# Fitting a helical minibinder to a cold-shock domain protein

A surface that mixes exposed aromatic rings with long, charged side chains poses a double problem: a partner must cover the nonpolar patches while leaving polar groups with hydrogen bonds or access to water. The cold-shock DNA-binding domain protein from Hirschia presents such a surface, here to a three-helix minibinder of 90 residues.

Target sequence: MEQGSNEATNNEVPKVSISGRVKWFDSVKGFGFIIPDDGLDGQEALLHISILREFGVEQVVEGMLISCDVVKRERGYQVTEVKSLEGGEVVVAPVNAEREAVLIKWFNRTKGYGFVHRVGEVEDIFLHMVTLRKAGLEEAEPGQKVWVTIGKGPKGSYVVDASLEP

Starting binder: SSEEERERYYRRELENAKIEYAGLYDFIEIFGADDAGVLLVAAVGMSYLIQILDEIIENAPPEVREQAKALKEEFLEGFFDTVMEARALQ

Structure prediction before any mutation:
Amino acid sequence: MEQGSNEATNNEVPKVSISGRVKWFDSVKGFGFIIPDDGLDGQEALLHISILREFGVEQVVEGMLISCDVVKRERGYQVTEVKSLEGGEVVVAPVNAEREAVLIKWFNRTKGYGFVHRVGEVEDIFLHMVTLRKAGLEEAEPGQKVWVTIGKGPKGSYVVDASLEP
Amino acid sequence: SSEEERERYYRRELENAKIEYAGLYDFIEIFGADDAGVLLVAAVGMSYLIQILDEIIENAPPEVREQAKALKEEFLEGFFDTVMEARALQ
């Protein structure tokens, strides 16, 4: 086992080249996971869409064969470079979620968040600016209607996703 | 003046990405660092901000582009940590 000794002495973050298969990839969320054929102690590697775009593709699908470099992080492995992809044509299907109407209560651009409420209700529902930007809104005005999906956490309700249309 | 306007525009976009990224950590702290759903919503936001940085890297003047590349490395690490923490809670 004489491999890699010179690479270790080059003072770089240790990286591992692997081959494997795409476990899943969500093009709306912009990330997915790779299952290695061997190695990584059976751990999966996280693949972000920005790394795919450096290789020249916009998405991958379950089951595609992939060769890539990964680095070990404290909690697992992260893909840093895709080297090859095989296994089929990529088809993008739209993902639709059931939404409900809410109204902007207020929004603080300096803090980057605000609150919405369902029509006729008083429960504050948290809304982050990134969620609005992803929906195509750069400004939010009190009383403005948006369509959202809502999650519940132990400390209250929050907007998961937003749209200007139902 | 148009070159100065272009640089100001991309510097503003870069600053906005920093502010929004920090706000996702505020969201996690406020709504539950121990809730996988909260962490995943934040991770999706970080994923989107990384894509914003890619657009800056592709289109901005060289000085702003290099700053965006450095910030992208930070955002990818925070994104990775957030996703993996969410998985550990499930």

Every structure and binding outcome here comes from computation rather than experiment. Each design is made from, and compared with, the best one so far, called the parent. Residues belong to the binder unless marked as the target's.

## The middle helix and its neighbours

The first design combines G45→R, S47→Q and I52→F in helix 2. S47 hydrogen-bonds to target H48 and the backbone of target K29, while G45 and I52 graze target V130 and R133, respectively. Given these changes, the model would expect greatly diminished binding. No reliable pose emerges. Crowding is plausible, since each side chain grows, but no single change can be blamed.

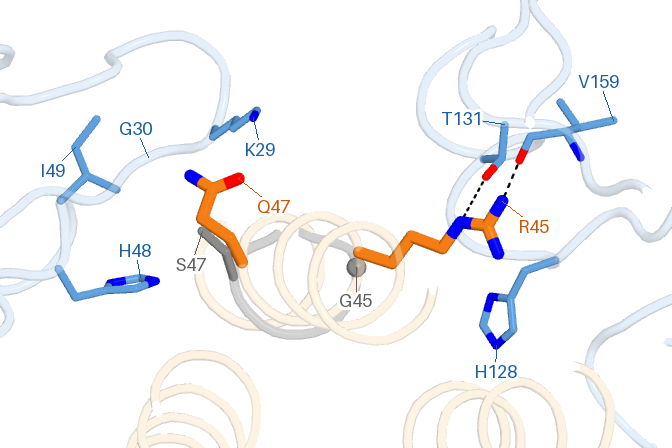
S47→Q and G45→R near target K29, H48 and H128, with old side chains gray, new ones orange and target residues blue. Here and below, any dashes link polar atoms that lie close in one sampled model; the text goes by what most predictions agree on, which may be fewer bonds.

Next come F31→D, I50→H and V83→F. Binder F31 rests on target F126, K155 and G156, I50 on target H48, and V83 on target F31, F33 and L46. With these changes on the binder, predicted binding is far down against the parent. The complex is too uncertain to interpret, though lost nonpolar surface or excess bulk could contribute.

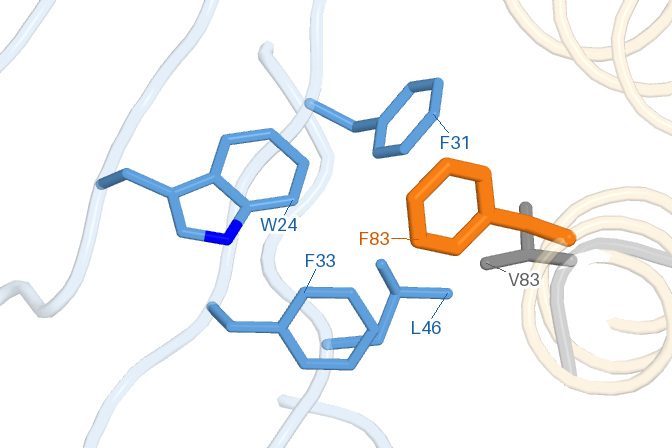
V83→F, laid onto the parent's pose, beside target W24, F31, F33 and L46.

L76→F alters a helix 3 leucine that lies against target H48 and makes a backbone hydrogen bond with target Q78. Binding after this change is predicted to improve, and the design becomes the parent. The ring packs against both target residues, while binder F31 loses contact with target K155. A broad, flat side chain probably covers this spot better than a branched one.

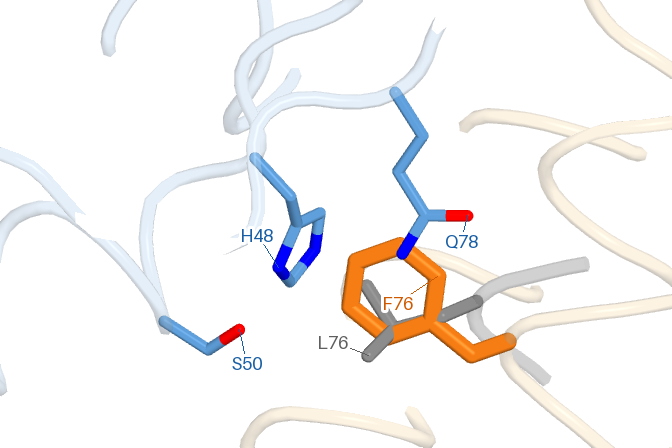
L76→F beside target H48, S50 and Q78.

D26→N, Y48→W and A70→E arrive together. Y48 lies against target V130, R133 and K134, D26 skims target K111 and Y113, and A70 has no lasting contact. Under these changes, modelled binding is better, and all three are carried forward. W48 keeps target V130 and K134 and hydrogen-bonds to the backbone of target V28, presumably through its indole NH. With N26 and E70 still peripheral, tryptophan is the likeliest contributor, although it is not tested alone.

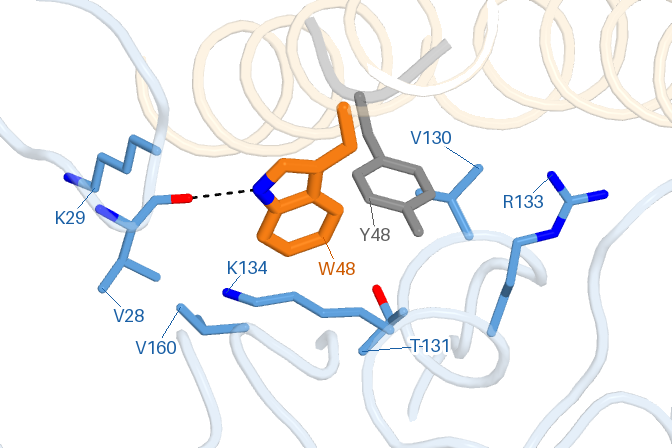
Y48→W among target V28, V130, R133 and K134.

Another design carries F31→Y, D34→Q, S47→V and V83→W. Binder F31 touches target F126 and G156, D34 brushes target K155, S47 bonds to target K29 and H48, and V83 meets target F31, F33 and L46. This sequence is expected to bind far more loosely, and its placement is uncertain. Valine lacks serine's hydroxyl, and tryptophan may overfill position 83, but their effects cannot be separated.

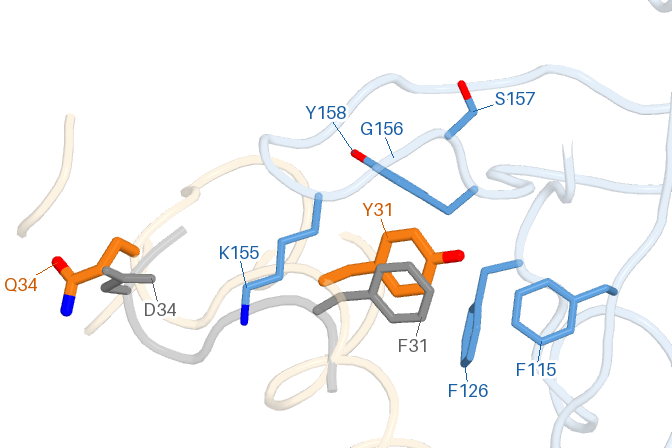
F31→Y and D34→Q near target F126, K155 and G156.

## Contacts on and around the target's strands

F80→L replaces a helix 3 ring lodged among target L46, R73, R75, G76, Y77 and Q78. Given this change alone, the model would expect sharply diminished binding. Leucine retains only target L46, R73 and Q78, and a new contact between M84 and target G76 does not compensate. Hydrophobicity alone seems insufficient here: the site appears to need the ring's reach and flat face.

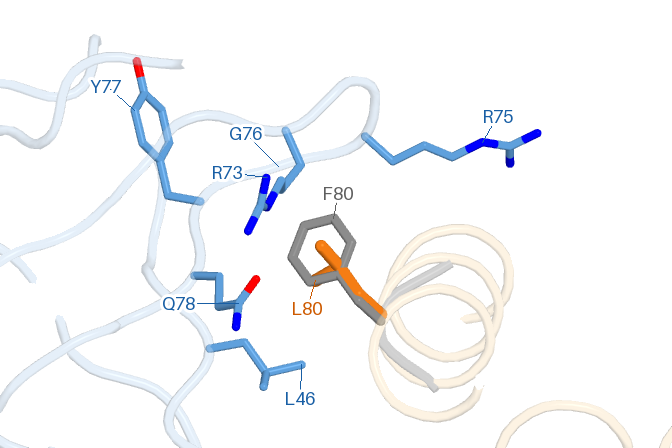
F80→L beside target L46, R73 and R75 through Q78.

E13→H, F79→A and F80→S follow. E13 forms a salt bridge with target R133 near the like-charged target E138, F79 covers target F31, L46 and H48, and F80 fills the site just described. These changes put computed binding far below the parent's. No dependable arrangement is found, probably because removing the adjacent rings strips helix 3 of much of its packing surface.

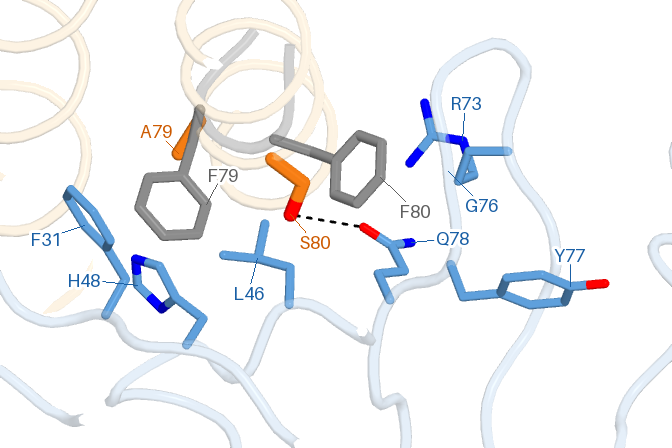
F80→S and F79→A near target F31, L46, H48 and R73.

The next changes are V38→L, S47→L, Q51→L and E85→Q. V38 touches target Y158, S47 bonds to target K29 and H48, Q51 meets target I49 and bonds to target R53, and E85 pairs with target R75. Binding after these changes is predicted to be greatly reduced.

The pose shifts. L47 lies against target G30, H48 and I49, and L51 against target I49, S50 and V130, while L38 and Q85 make little or no contact. D54 gains a hydrogen bond to target S50, but E20 leaves target H128 through V130. The new packing apparently cannot repay the lost polar interactions.

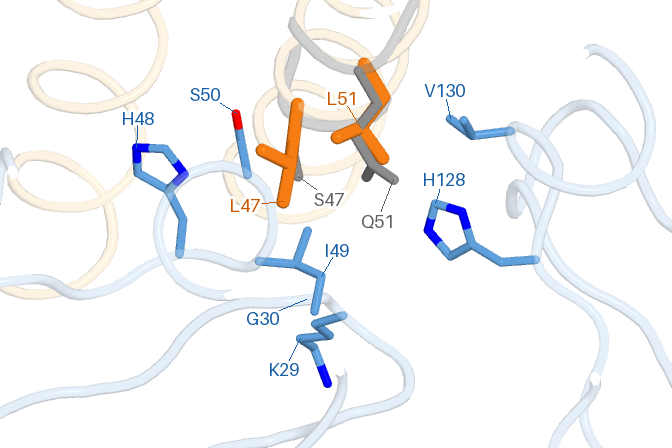
S47→L and Q51→L near target K29, H48 and I49, with the parent laid onto the new pose.

L24→V accompanies F31→Y, F76→Y and F80→Y. L24 contacts target H128, binder F31 target F126 and G156, and F76 target H48 and Q78, while F80 occupies its site beside target L46. Under these changes, expected binding is worse. V24 makes only glancing contact, although the tyrosines keep much of the packing and Y80 hydrogen-bonds to the backbone of target G76 and Y77. Burying hydroxyls may cost more in lost hydration than such bonds return.

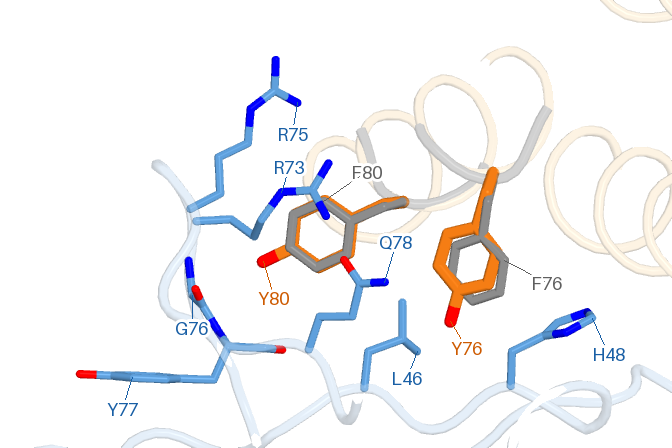
F80→Y and F76→Y beside target H48, G76, Y77 and Q78.

D54→R, F79→Y and F80→L alter an aspartate grazing target S50 and the rings that flank target L46. The sequence containing them is predicted to bind much more loosely. It yields no trustworthy pose. F80→L is damaging alone and may be explanation enough, leaving the other changes unjudged.

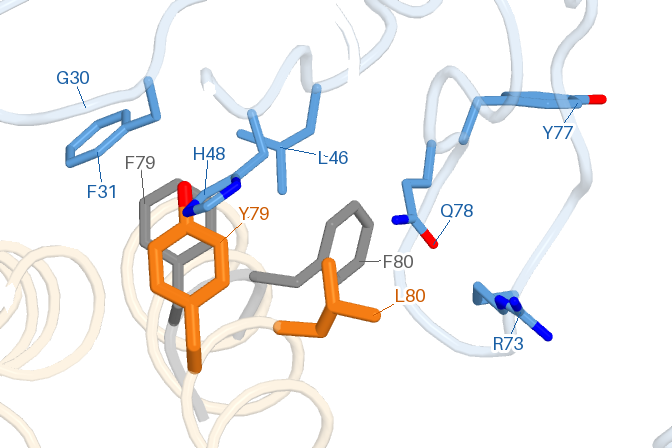
F80→L and F79→Y near target F31, L46, H48 and R73.

F80→L also appears with E13→P and F76→E. In the parent, E13 pairs with target R133, F76 covers target H48, and both rings touch target Q78. Given this combination, the model would expect severely diminished binding. P13 has no stable contact, E76 scarcely reaches target Q78, and L80 holds only target L46 and R73. Lost aromatic packing is a likely cause, and proline may also disturb helix 1.

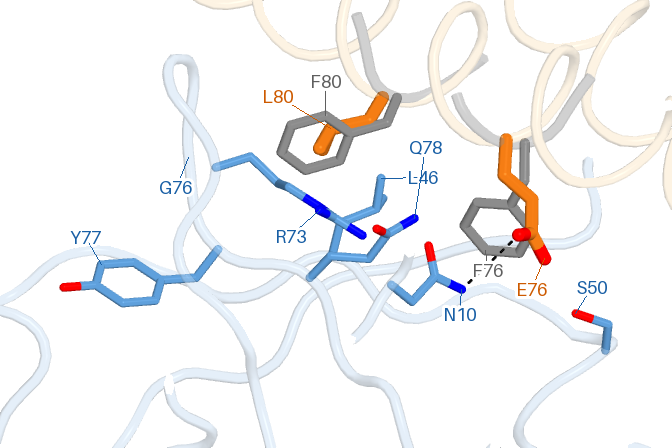
F80→L and F76→E near target L46, R73 and Q78.

## The first helix and the wider interface

I30→L changes a helix 1 residue resting on target Y113. With leucine on the binder, predicted binding is about level with the parent, which is retained. L30 makes no persistent contact, suggesting that this bit of packing contributes little.

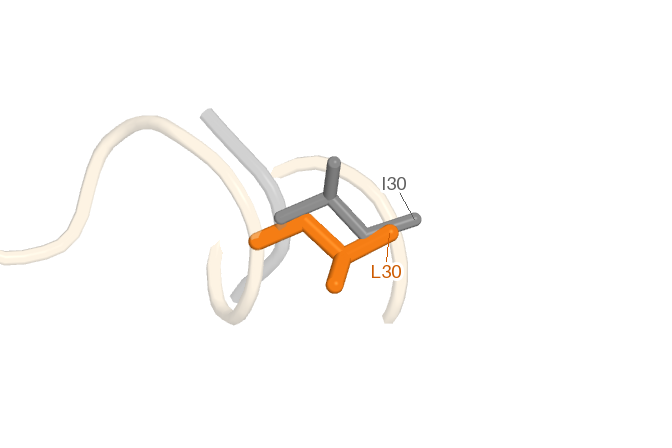
I30→L, with the parent laid onto the new pose and no target residue close enough to draw.

I19→L, I50→M and F80→Y come next. I19 skims target R109, T110 and G112, I50 touches target H48, and F80 sits between target L46 and R75. Binding after these changes is reduced in the model. L19 has no regular partner, M50 keeps target H48, and Y80 again bonds to the backbone of target G76 and Y77. D54 gains a bond to target S50, E20 loses one to target H128, and F76 trades target H48 for R73. Both designs containing Y80 fall short, which casts suspicion on its hydroxyl without isolating it.

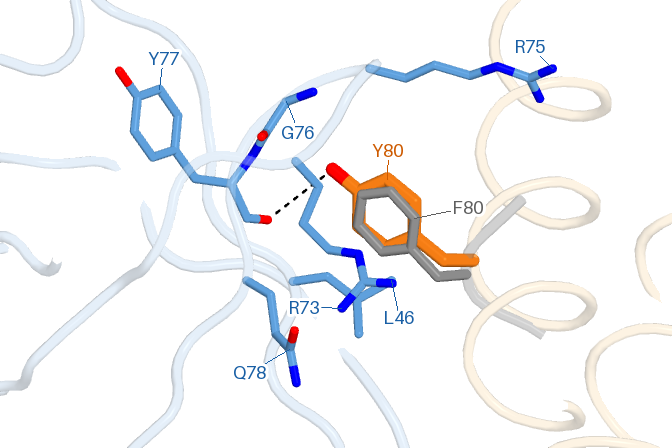
F80→Y among target L46, R73, G76 and Y77.

Another design combines I19→A, F27→Y, V41→A and E73→Q. I19 makes only its glancing contacts, F27 lies on target F126 and Y158, V41 also meets target Y158, and E73 has no steady partner. Under these changes, computed binding is better, and this design becomes the parent.

None of the new side chains holds a lasting contact. Instead the binder shifts: W48 gains target G112, H128 and M129, while E20 leaves target H128 through V130. Releasing the old contacts may let the tryptophan seat more fully, but no individual change can be credited.

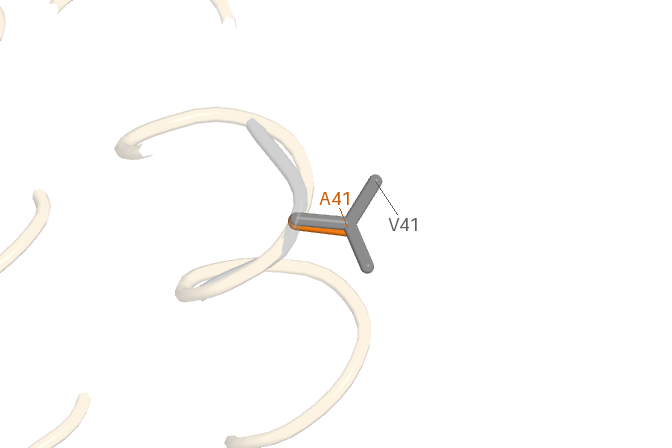
V41→A, with the previous parent laid onto the new pose and no target residue within drawing range.

## Along the second and third helices

Of the positions changed by A33→S, I52→V and Q73→E, only I52 consistently touches the target, at its R133. This sequence is expected to bind about as tightly as the parent, which stays. V52 loses that contact, W48 its bond to target V28, and E55 its packing against target K134. The contacts do not explain why these losses cost so little.

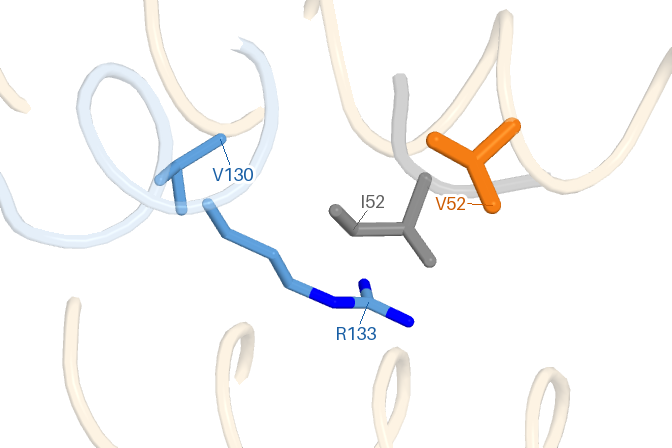
I52→V near target V130 and R133.

S47→K, K72→F and F76→T replace the serine bonded to target K29 and H48, a lysine paired with target E54, and the ring now touching target H48, I51 and Q78. Given these changes, the model would expect greatly diminished binding. It cannot place the binder with confidence, plausibly because hydrogen bonding, charge pairing and aromatic packing are disrupted together.

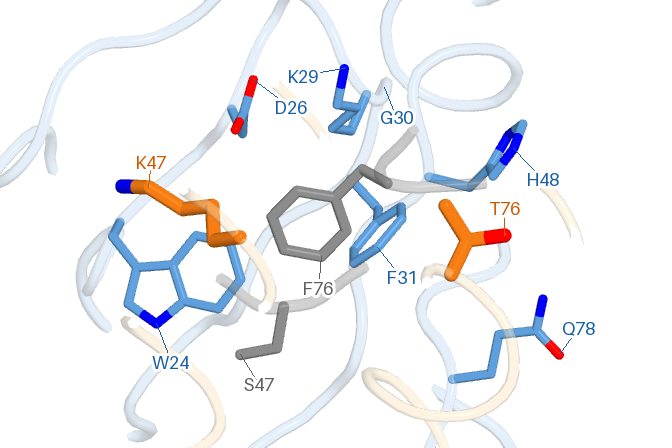
S47→K and F76→T near target K29, H48 and Q78.

E13→N, E55→Q and Q73→D exchange polar residues. E13 now only brushes target R133, E55 leans on target K134, and Q73 has no regular contact. With these changes on the binder, predicted binding is essentially flat, and the parent is kept. Q55 still meets target K134, while N13 and D73 have no stable partners, so charge at these positions seems to matter little.

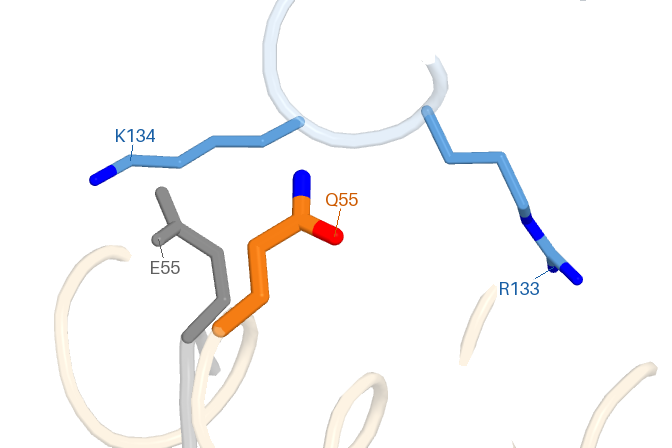
E55→Q beside target R133 and K134.

## The interface as a whole

The best design carries I19→A, D26→N, F27→Y, V41→A, Y48→W, A70→E, E73→Q and L76→F. Its interface is modelled with confidence, and its predicted binding is far better than the starting binder's.

Best design: SSEEERERYYRRELENAKAEYAGLYNYIEIFGADDAGVLLAAAVGMSWLIQILDEIIENAPPEVREQAKELKQEFFEGFFDTVMEARALQ

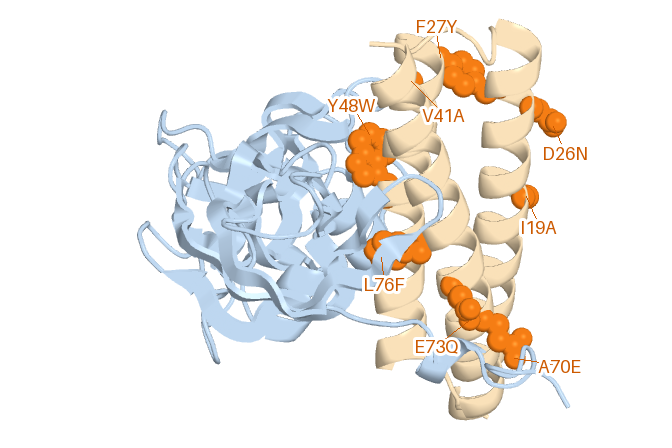
The whole complex, with the target pale blue, the binder pale orange and side chains that differ from the start as orange spheres.

The predictions favor an interface carried by helices 2 and 3. On helix 3, they favor phenylalanine at 76, 79 and 80, covering target F31, L46, H48 and the stretch from R73 to Q78. The evidence is firmest at 76 and 80, where single changes each place phenylalanine above leucine. Compact V83 and nonpolar M84 extend the packing to target F33.

On helix 2, the favored designs have a small hydrogen-bonding serine at 47, a glutamine at 51 that reaches target R53, and a tryptophan at 48 between target V28 and H128 through V130. Salt bridges from E20, K72 and R87 to target R133, E54 and E44 complete the interface, though none is tested alone.

The predictions disfavor shrinking the helix 3 rings. They also disfavor designs that turn those rings into tyrosines, enlarge S47 or V83, or replace I50, although these changes occur only in combinations. Positions 13, 30, 52, 55 and 73 appear to tolerate mild substitutions, and contacts with target F126 and Y158 seem expendable when the aromatic packing and the hydrogen bonds of S47 remain.